Designing a nanobody against a blue light sensor protein from Christiangramia

The surface that the nanobody covers on this Christiangramia blue light sensor protein has two parts. A helical stretch near the C-terminus presents hydrophobic side chains beside charged ones, while neighbouring strands and a loop offer threonines, an isoleucine and an arginine.

Target sequence: MKLPYTICYTSVANQLDDDEVNEIFEITARHNNNCKIQGLLLYSKDTNRFFQVLEGEKKEVIKLYHEKILKDPRHSEVTEIFHKPTSKPIFFKYTSKFNLIKSGEDLQEIKKYIEEHKYSKANSDEVLRLLEPFLILYS

Starting nanobody: QVQLQESGGGLVQAGGSLRLSCAASGSISNFYNMGWYRQAPGKQRELVAVIFEEITIYADSVKGRFTISRDNAKNTVYLQMDSLRPEDTAVYYCNAIQIRSGLLEYWGQGTQVTVSS

A model of the two together, with the target as the first chain:
């Protein structure tokens, strides 16, 4: 039985205006939904950082990460936080869409979802801990 | 493996100042964030201040009175606490998150700050 795969990373955005960020969000959601990749994408203007969790079939997640994300010139300094198979994915019950975090309200909603669905406690706790600066900054 | 050691706590009168230090046993240049939390008797531990990237983030209760900073050459994080109030009385803990192969979290043992009225 194949285990789902989770990649979590952060990166520095390369001088993007609001329209460019919105385009990245729209393209990311469309692609990931079509490939059944779940997770979240956050952009923080104050820290000039992307934070993303990708979760789904190993082949699709690794292909997206290595062939598109790592080669994307719209960001740099990609720091992989973890890259592993998981028996209990964070987004297991989240069935509809890849999550775009555009506001403090979005951030609180995804925090609530992750807290309510802690089947992958270690991964969920790590993601929540890494999101804490953004949760405070945009509270 | 990194160890964090706080110092600089003590007794001070309201309106006074203290500077806390958190010395790390290894390099802090690659930390995801570093910061200070505090826990008063009978209360839950709460965030005081954190350095994340080049951004400093403060709890509302300490904004304008506390300043967090770090010195990478000395592997040390500081919390300058001015205009201290009795409600700032707590054990202050240094915290750091490092990303290597996964997430590594470090806590100091704490230093007591007591603010008398």
């Amino acid at each position: 039985m194949k285990l789902p795969y989770t990649i979590c990373y952060t990166s520095v955005a390369n001088q993007l205006d609001d329209d460019e960020v919105n385009e990245i969000f729209e393209i990311t959601a469309r692609h990931n939904n079509n490939c059944k990749i779940q997770g979240l994408l956050l952009y923080s203007k104050d820290t000039n950082r992307f934070f993303q969790v990708l979760e789904g079939e190993k082949k699709e997640v690794i292909k997206l990460y290595h062939e598109k994300i790592l080669k994307d010139p719209r960001h740099s300094e990609v720091t992989e936080i973890f890259h592993k198979p998981t028996s209990k994915p964070i987004f297991f019950k989240y069935t509809s869409k890849f999550n775009l975090i555009k506001s403090g309200e979005d951030l609180q909603e995804i925090k609530k979802y992750i807290e309510e669905h802690k089947y992958s406690k270690a991964n969920s706790d790590e993601v929540l801990r890494l999101l804490e600066p953004f949760l405070i900054l945009y509270s | 493996q990194v160890q964090l050691q706080e110092s600089g706590g003590g007794l001070v009168q309201a309106g006074g100042s203290l500077r806390l230090s958190c010395a790390a046993s290894g390099s802090i240049s690659n930390f995801y964030n570093m910061g200070w939390y505090r826990q008063a008797p009978g209360k839950q531990r709460e965030l005081v201040a954190v350095i994340f990237e080049e951004i400093t983030i403060y709890a509302d209760s300490v904004k304008g009175r506390f300043t967090i900073s770090r010195d990478n050459a000395k592997n040390t994080v500081y919390l300058q606490m001015d205009s201290l109030r009795p409600e700032d009385t707590a054990v202050y803990y240094c915290n750091a998150i490092q990303i290597r192969s996964g997430l590594l979290e470090y806590w100091g043992q704490g230093t007591q700050v007591t603010v008398s009225s």

All structures and outcomes here are computational predictions rather than measurements, and real binding may differ. Numbering runs sequentially along each chain, not by an antibody scheme.

In the starting model, the binder's CDR1 meets target Leu130, CDR2 spans Thr47, Arg49 and the patch from Pro133 to Leu137, and CDR3 reaches Ile81, Glu126, Arg129 and Leu130. Replacements are always in the binder. Each candidate is built from and compared with the baseline, the best design so far, which is initially the starting nanobody.

1. Changing isoleucine 57 to methionine and isoleucine 99 to methionine weakens predicted binding. Met57 still lies against target Pro133, Ile136 and Leu137, and Met99 keeps target Ile81 while adding Thr79. The contacts do not explain the loss, though flexible methionines may cost more to hold in place.

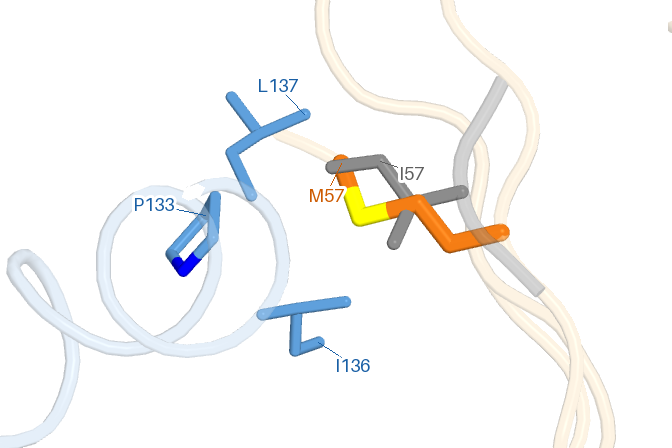
Isoleucine 57 to methionine is shown beside target Pro133, Ile136 and Leu137, with the old side chain gray, the new one orange and the target residues blue. Throughout, dashed lines are the polar contacts of just the one model drawn; only those that persist from model to model count as bonds in the text.

2. With isoleucine 57 to glutamine and isoleucine 99 to asparagine, predicted binding is far weaker. No reliable binding arrangement emerges. The isoleucines cover nonpolar target residues, including Ile136 and Ile81, which polar amides probably suit poorly.

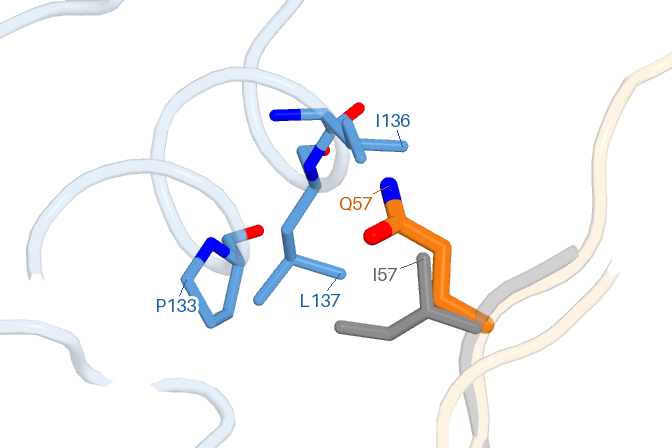
Isoleucine 57 to glutamine is overlaid on the baseline pose near target Pro133, Ile136 and Leu137.

3. The pairing of tyrosine 32 to tryptophan and phenylalanine 52 to tyrosine is predicted to be harmful. Trp32 newly reaches target Thr10, Phe51 and Phe134 but gives up the hydrogen bond to the Leu130 backbone. Tyr52 keeps the old partners, while binder Glu105 stops packing against target Arg129. Broader contact may not repay a lost hydrogen bond.

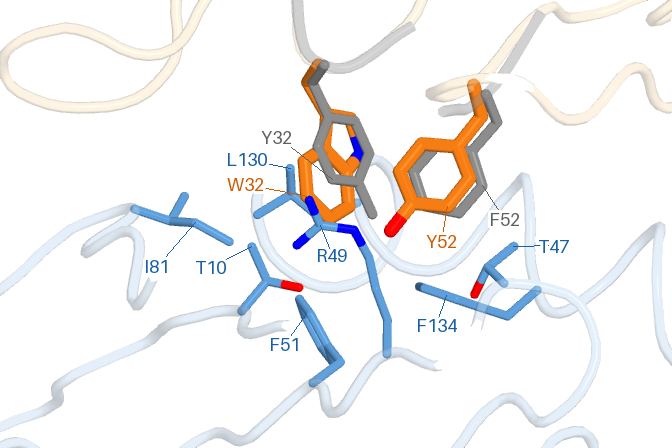
Tyrosine 32 to tryptophan and phenylalanine 52 to tyrosine appear with target Thr10, Thr47, Leu130 and Phe134.

4. Isoleucine 97 to proline, glycine 102 to leucine and glutamate 105 to arginine make predicted binding much weaker. The candidate cannot be placed with confidence. In the baseline, Ile97 and Glu105 both engage target Arg129, and Gly102 forms a backbone hydrogen bond with target Ile81. Arginine would turn a salt bridge into repulsion, and the other replacements may distort CDR3.

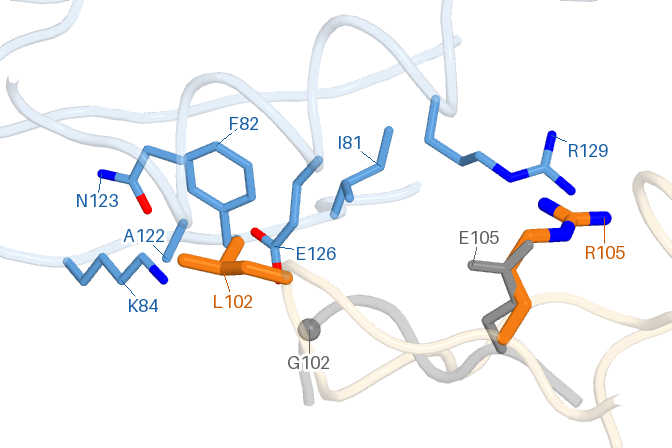
Glycine 102 to leucine and glutamate 105 to arginine are overlaid on the baseline pose near target Ile81, Glu126 and Arg129.

5. Predicted binding falls sharply with tyrosine 32 to glycine, isoleucine 97 to valine and leucine 103 to glycine. The modelled complex is too uncertain to read. Binder Tyr32 and Leu103 normally both rest on target Leu130, so removing their side chains probably leaves it uncovered.

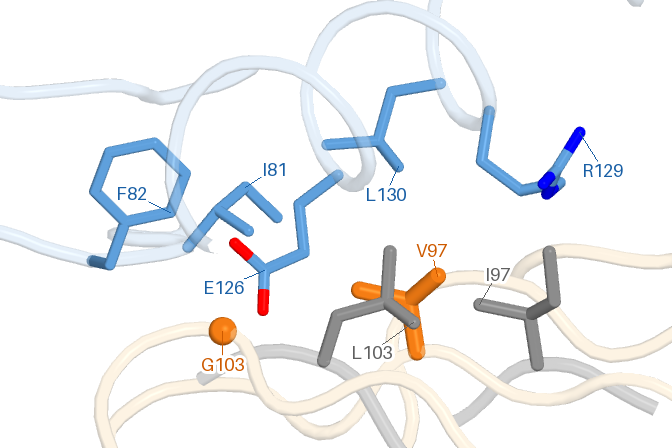
Leucine 103 to glycine and isoleucine 97 to valine are drawn with target Glu126, Arg129 and Leu130.

6. Together, isoleucine 55 to valine and glutamate 105 to aspartate are predicted to be harmless but bring no gain, so the baseline stays. Each shorter side chain does the same job: Val55 touches target Thr47, and Asp105 holds the salt bridge with target Arg129.

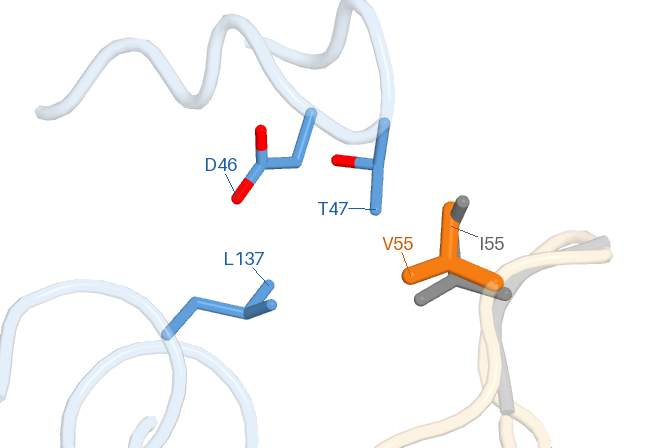
Isoleucine 55 to valine appears beside target Asp46, Thr47 and Leu137.

7. With isoleucine 57 to alanine, serine 101 to glycine and leucine 104 to serine, predicted binding is stronger, and this candidate becomes the baseline. Ala57 keeps target Ile136 and Leu137 but releases Pro133, which binder Asn33 now meets. Binder Phe52 gains target Leu137, and binder Glu53 gains target Thr47. A smaller residue at 57 may let CDR2 settle closer. Positions 101 and 104 have no lasting target contact before or after, but could contribute through loop shape.

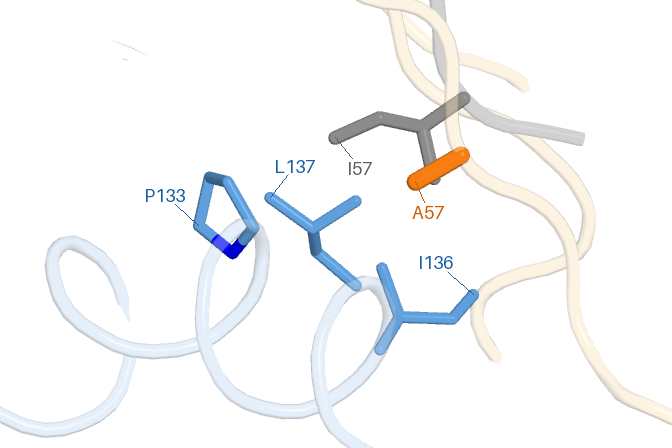
Isoleucine 57 to alanine is shown against target Pro133, Ile136 and Leu137.

8. Phenylalanine 52 to isoleucine, arginine 100 to glutamine and glycine 102 to methionine are predicted to be very harmful in combination. There is no trustworthy pose to inspect. Baseline Phe52 covers target Thr47, Pro133, Phe134 and Leu137, whereas Arg100 and Gly102 only graze the target. Losing either the ring or the glycine's flexibility could be responsible.

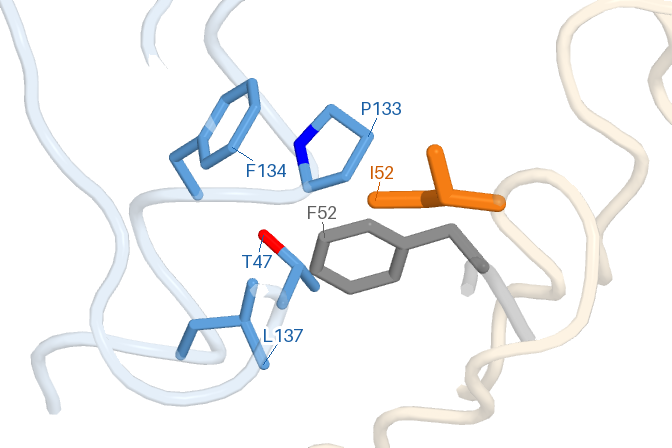
Phenylalanine 52 to isoleucine is drawn with target Thr47, Pro133, Phe134 and Leu137.

9. Isoleucine 99 to leucine with arginine 100 to glutamine gives weaker predicted binding. Ile99 touches target Thr79 and Ile81 in this baseline, but Leu99 keeps only Ile81. Gln100 loses a marginal contact with Thr79, and binder Phe52 leaves target Leu137. Side-chain shape may matter along this target strand.

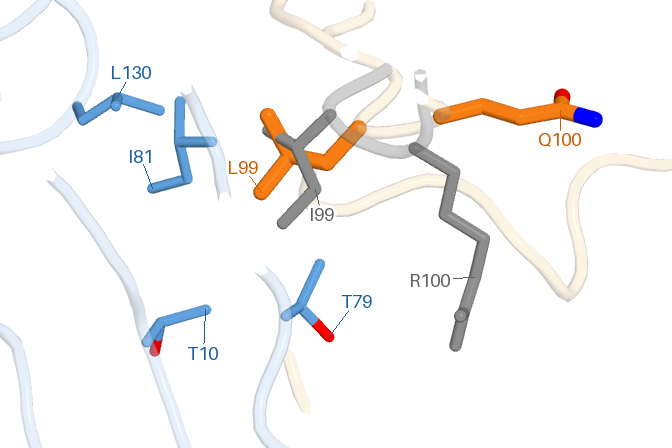
Isoleucine 99 to leucine and arginine 100 to glutamine appear near target Thr79 and Ile81.

10. The candidate carrying alanine 57 to serine, tyrosine 58 to histidine and arginine 100 to lysine is predicted to bind more weakly. Ser57 retains target Ile136 but loses Leu137, and the faint contacts of positions 58 and 100 vanish. Binder Tyr32 and Val50 gain target Pro133 and Ile136, respectively, without making up the difference. A hydroxyl is plausibly a poor match for this hydrophobic patch.

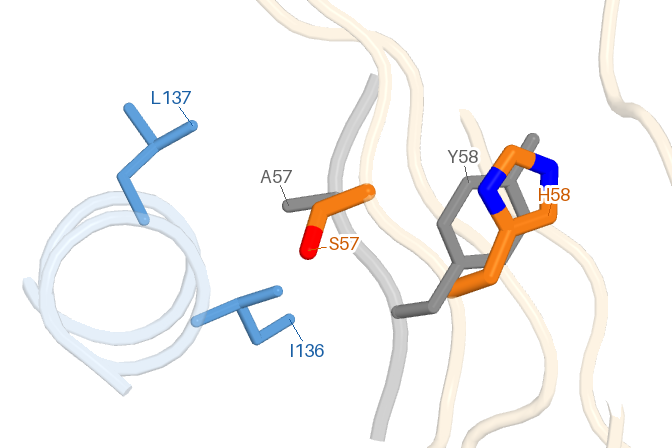
Alanine 57 to serine and tyrosine 58 to histidine are shown with target Ile136 and Leu137.

11. Combining glutamate 54 to glycine with glutamate 105 to aspartate is predicted to be helpful, and both enter the baseline. Neither residue at 54 makes a stable target contact, and Asp105 preserves the salt bridge to target Arg129, so the contacts leave the gain unexplained. Since candidate 6 also carries Asp105 without benefit, Gly54 may be the contributor, perhaps by relaxing the CDR2 turn, but it is not tested alone.

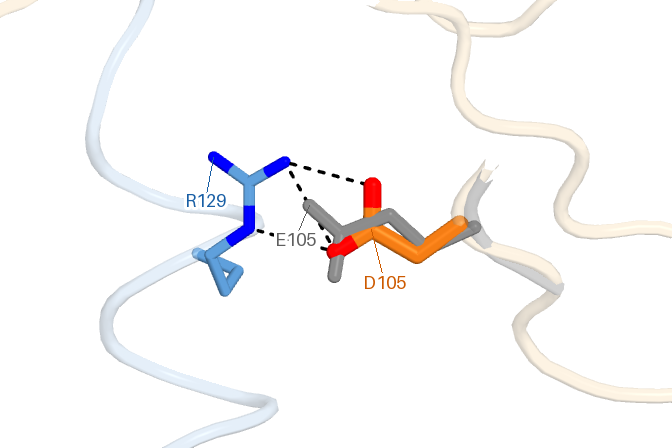
Glutamate 105 to aspartate is shown beside target Arg129.

12. Predicted binding weakens with phenylalanine 52 to valine, glutamate 53 to leucine and leucine 103 to valine. Val52 keeps target Pro133 but loses Thr47 and Phe134. Leu53 touches target Arg49 but cannot form the salt bridge, and binder Asn33 leaves Pro133. Val103 retains its partners, which suggests that the cost lies in CDR2.

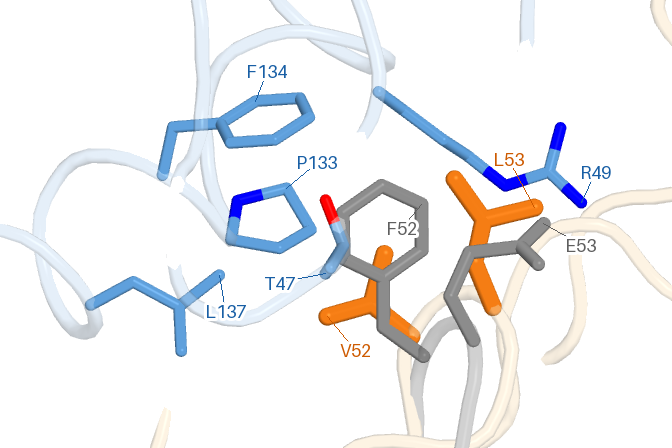
Phenylalanine 52 to valine and glutamate 53 to leucine appear with target Thr47, Arg49, Pro133 and Phe134.

13. Asparagine 33 to isoleucine, phenylalanine 52 to tyrosine and leucine 103 to tryptophan leave predicted binding far weaker. Ile33 still meets target Pro133, but Tyr52 loses Pro133 and Phe134. Trp103 trades target Leu130 for Ile81 and Arg129, and binder Tyr32 loses its hydrogen bond to Leu130. The added bulk may shift the binder along the helical surface.

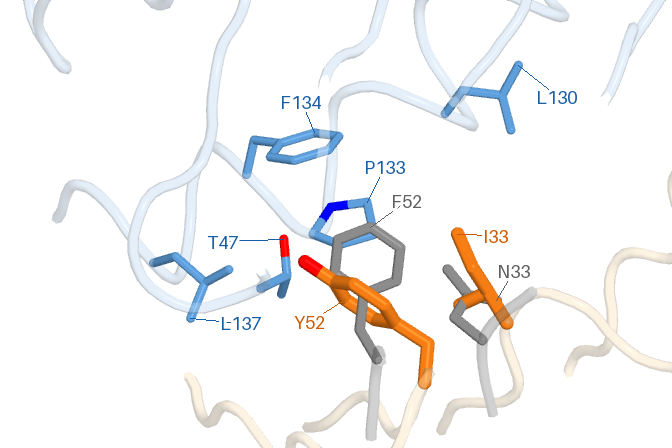
Phenylalanine 52 to tyrosine and asparagine 33 to isoleucine are drawn with target Thr47, Leu130, Pro133 and Phe134.

14. Changing phenylalanine 52 to valine and isoleucine 55 to valine is predicted to be harmful. Val52 no longer reaches target Phe134, although Val55 adds target Asp46. Elsewhere, binder Tyr32 gains target Arg49 but loses its hydrogen bond, and binder Asn33 and Glu53 part from target Pro133 and Thr47, respectively. Removing the ring here seems to unsettle neighbouring contacts.

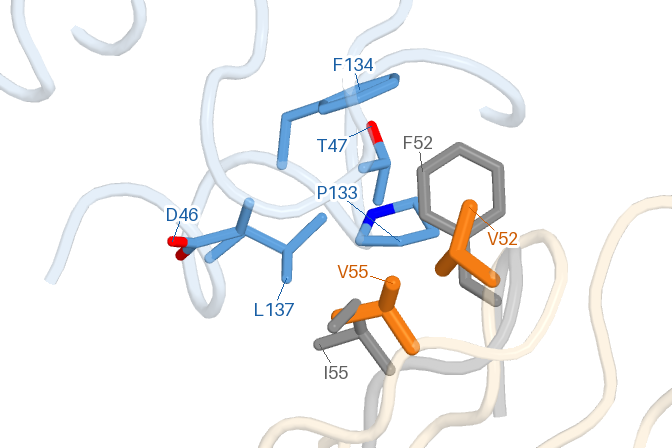
Phenylalanine 52 to valine and isoleucine 55 to valine appear beside target Asp46, Thr47, Pro133 and Phe134.

15. With phenylalanine 52 to valine, glutamate 53 to phenylalanine and isoleucine 55 to valine, predicted binding is about unchanged, and the baseline stands. Val52 touches only target Pro133, while Phe53 gives up the salt bridge and lies against target Thr10, Thr47 and Arg49. Phe53 is the sole difference from candidate 14, so it accounts for the recovery, perhaps by supplying aromatic packing next to the missing ring.

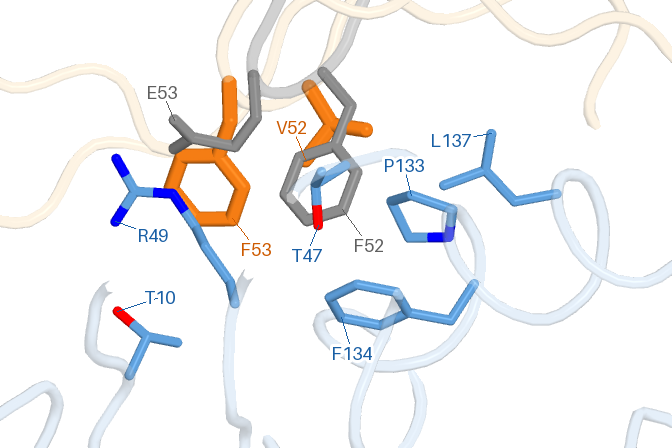
Glutamate 53 to phenylalanine and phenylalanine 52 to valine are shown with target Thr10, Thr47, Arg49 and Pro133.

16. Phenylalanine 52 to valine, isoleucine 55 to valine and glutamine 98 to aspartate weaken predicted binding. Position 98 has no persistent target contact in either form. Much as in candidate 14, Val52 loses target Phe134 and binder Asn33 loses target Pro133. Binder Tyr32 now loses both its hydrogen bond and its packing with target Leu130.

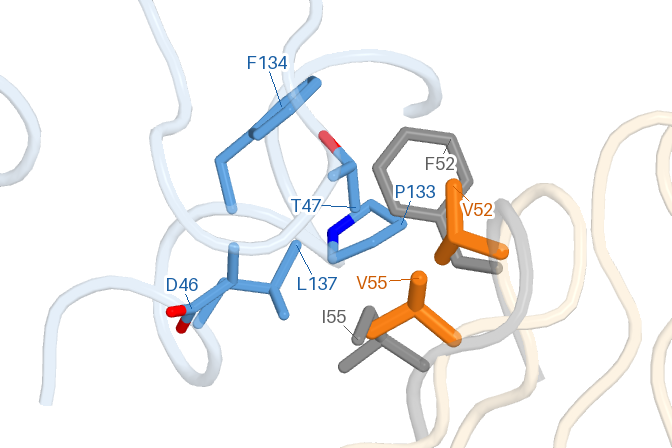
Phenylalanine 52 to valine and isoleucine 55 to valine are drawn near target Asp46, Thr47, Pro133 and Phe134.

17. Glutamate 53 to phenylalanine with isoleucine 55 to valine is predicted to be harmless, without displacing the baseline. Phe53 meets target Thr10 and Arg49, which may offset the lost salt bridge, while binder Asn33 and Ile99 release target Pro133 and Thr79, respectively. The similar outcome of candidate 15 suggests that Phe52 matters less once position 53 is aromatic.

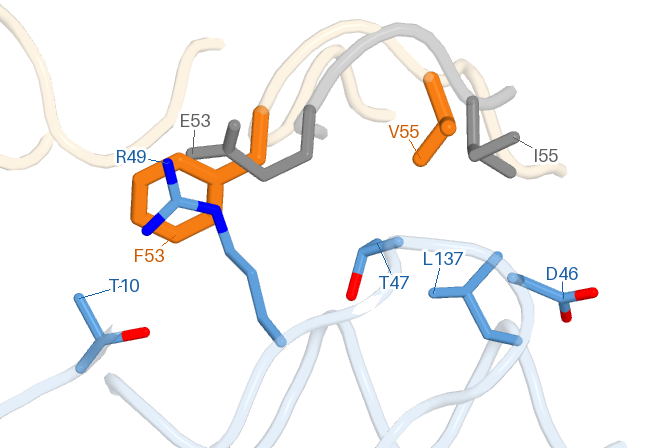
Glutamate 53 to phenylalanine and isoleucine 55 to valine appear with target Thr10, Thr47 and Arg49.

The best design overall is candidate 11: QVQLQESGGGLVQAGGSLRLSCAASGSISNFYNMGWYRQAPGKQRELVAVIFEGITAYADSVKGRFTISRDNAKNTVYLQMDSLRPEDTAVYYCNAIQIRGGLSDYWGQGTQVTVSS

It carries glutamate 54 to glycine, isoleucine 57 to alanine, serine 101 to glycine, leucine 104 to serine and glutamate 105 to aspartate. Its predicted binding is far stronger than that of the starting nanobody, with moderate confidence in the modelled interface.

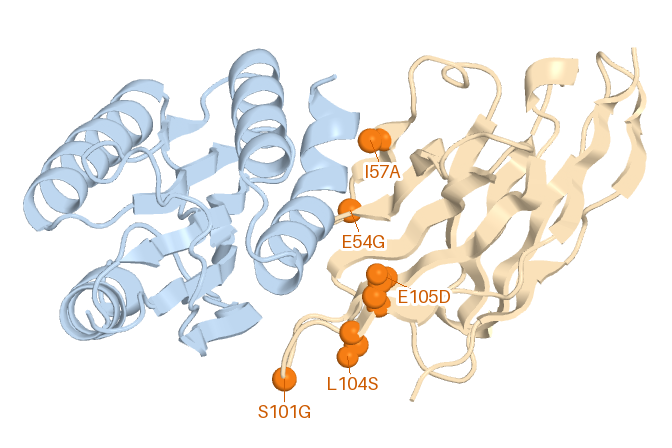
The whole final complex shows the target in pale blue and the binder in pale orange, with side chains that differ from the start as orange spheres.

Against this target, the predictions favor nonpolar cover of the helical patch, bordered by specific polar contacts. Binder Tyr32 and Leu103 cover target Leu130, with the tyrosine also hydrogen bonding to its backbone. Binder Phe52 covers target Pro133 and Phe134, while a small nonpolar Ala57 and framework Leu47 meet target Ile136. Target Arg129 is served by either acid at binder position 105, packing from Ile97, and hydrogen bonds from Tyr37 and Asn95, neither of which is varied here.

Beyond the helix, the predictions favor binder Ile99 against target Thr79 and Ile81, isoleucine or valine at 55 against target Thr47, and glutamate or phenylalanine at 53 against target Arg49. Small residues at 54, 101 and 104 accompany the gains without steady target contact. Because the replacements come in groups, the warnings are inferences: the predictions disfavor polar residues at 57 and 99, a positive charge at 105, tryptophan or glycine at 32 and 103, large residues in place of Gly102, and replacing Phe52 without a phenylalanine at 53.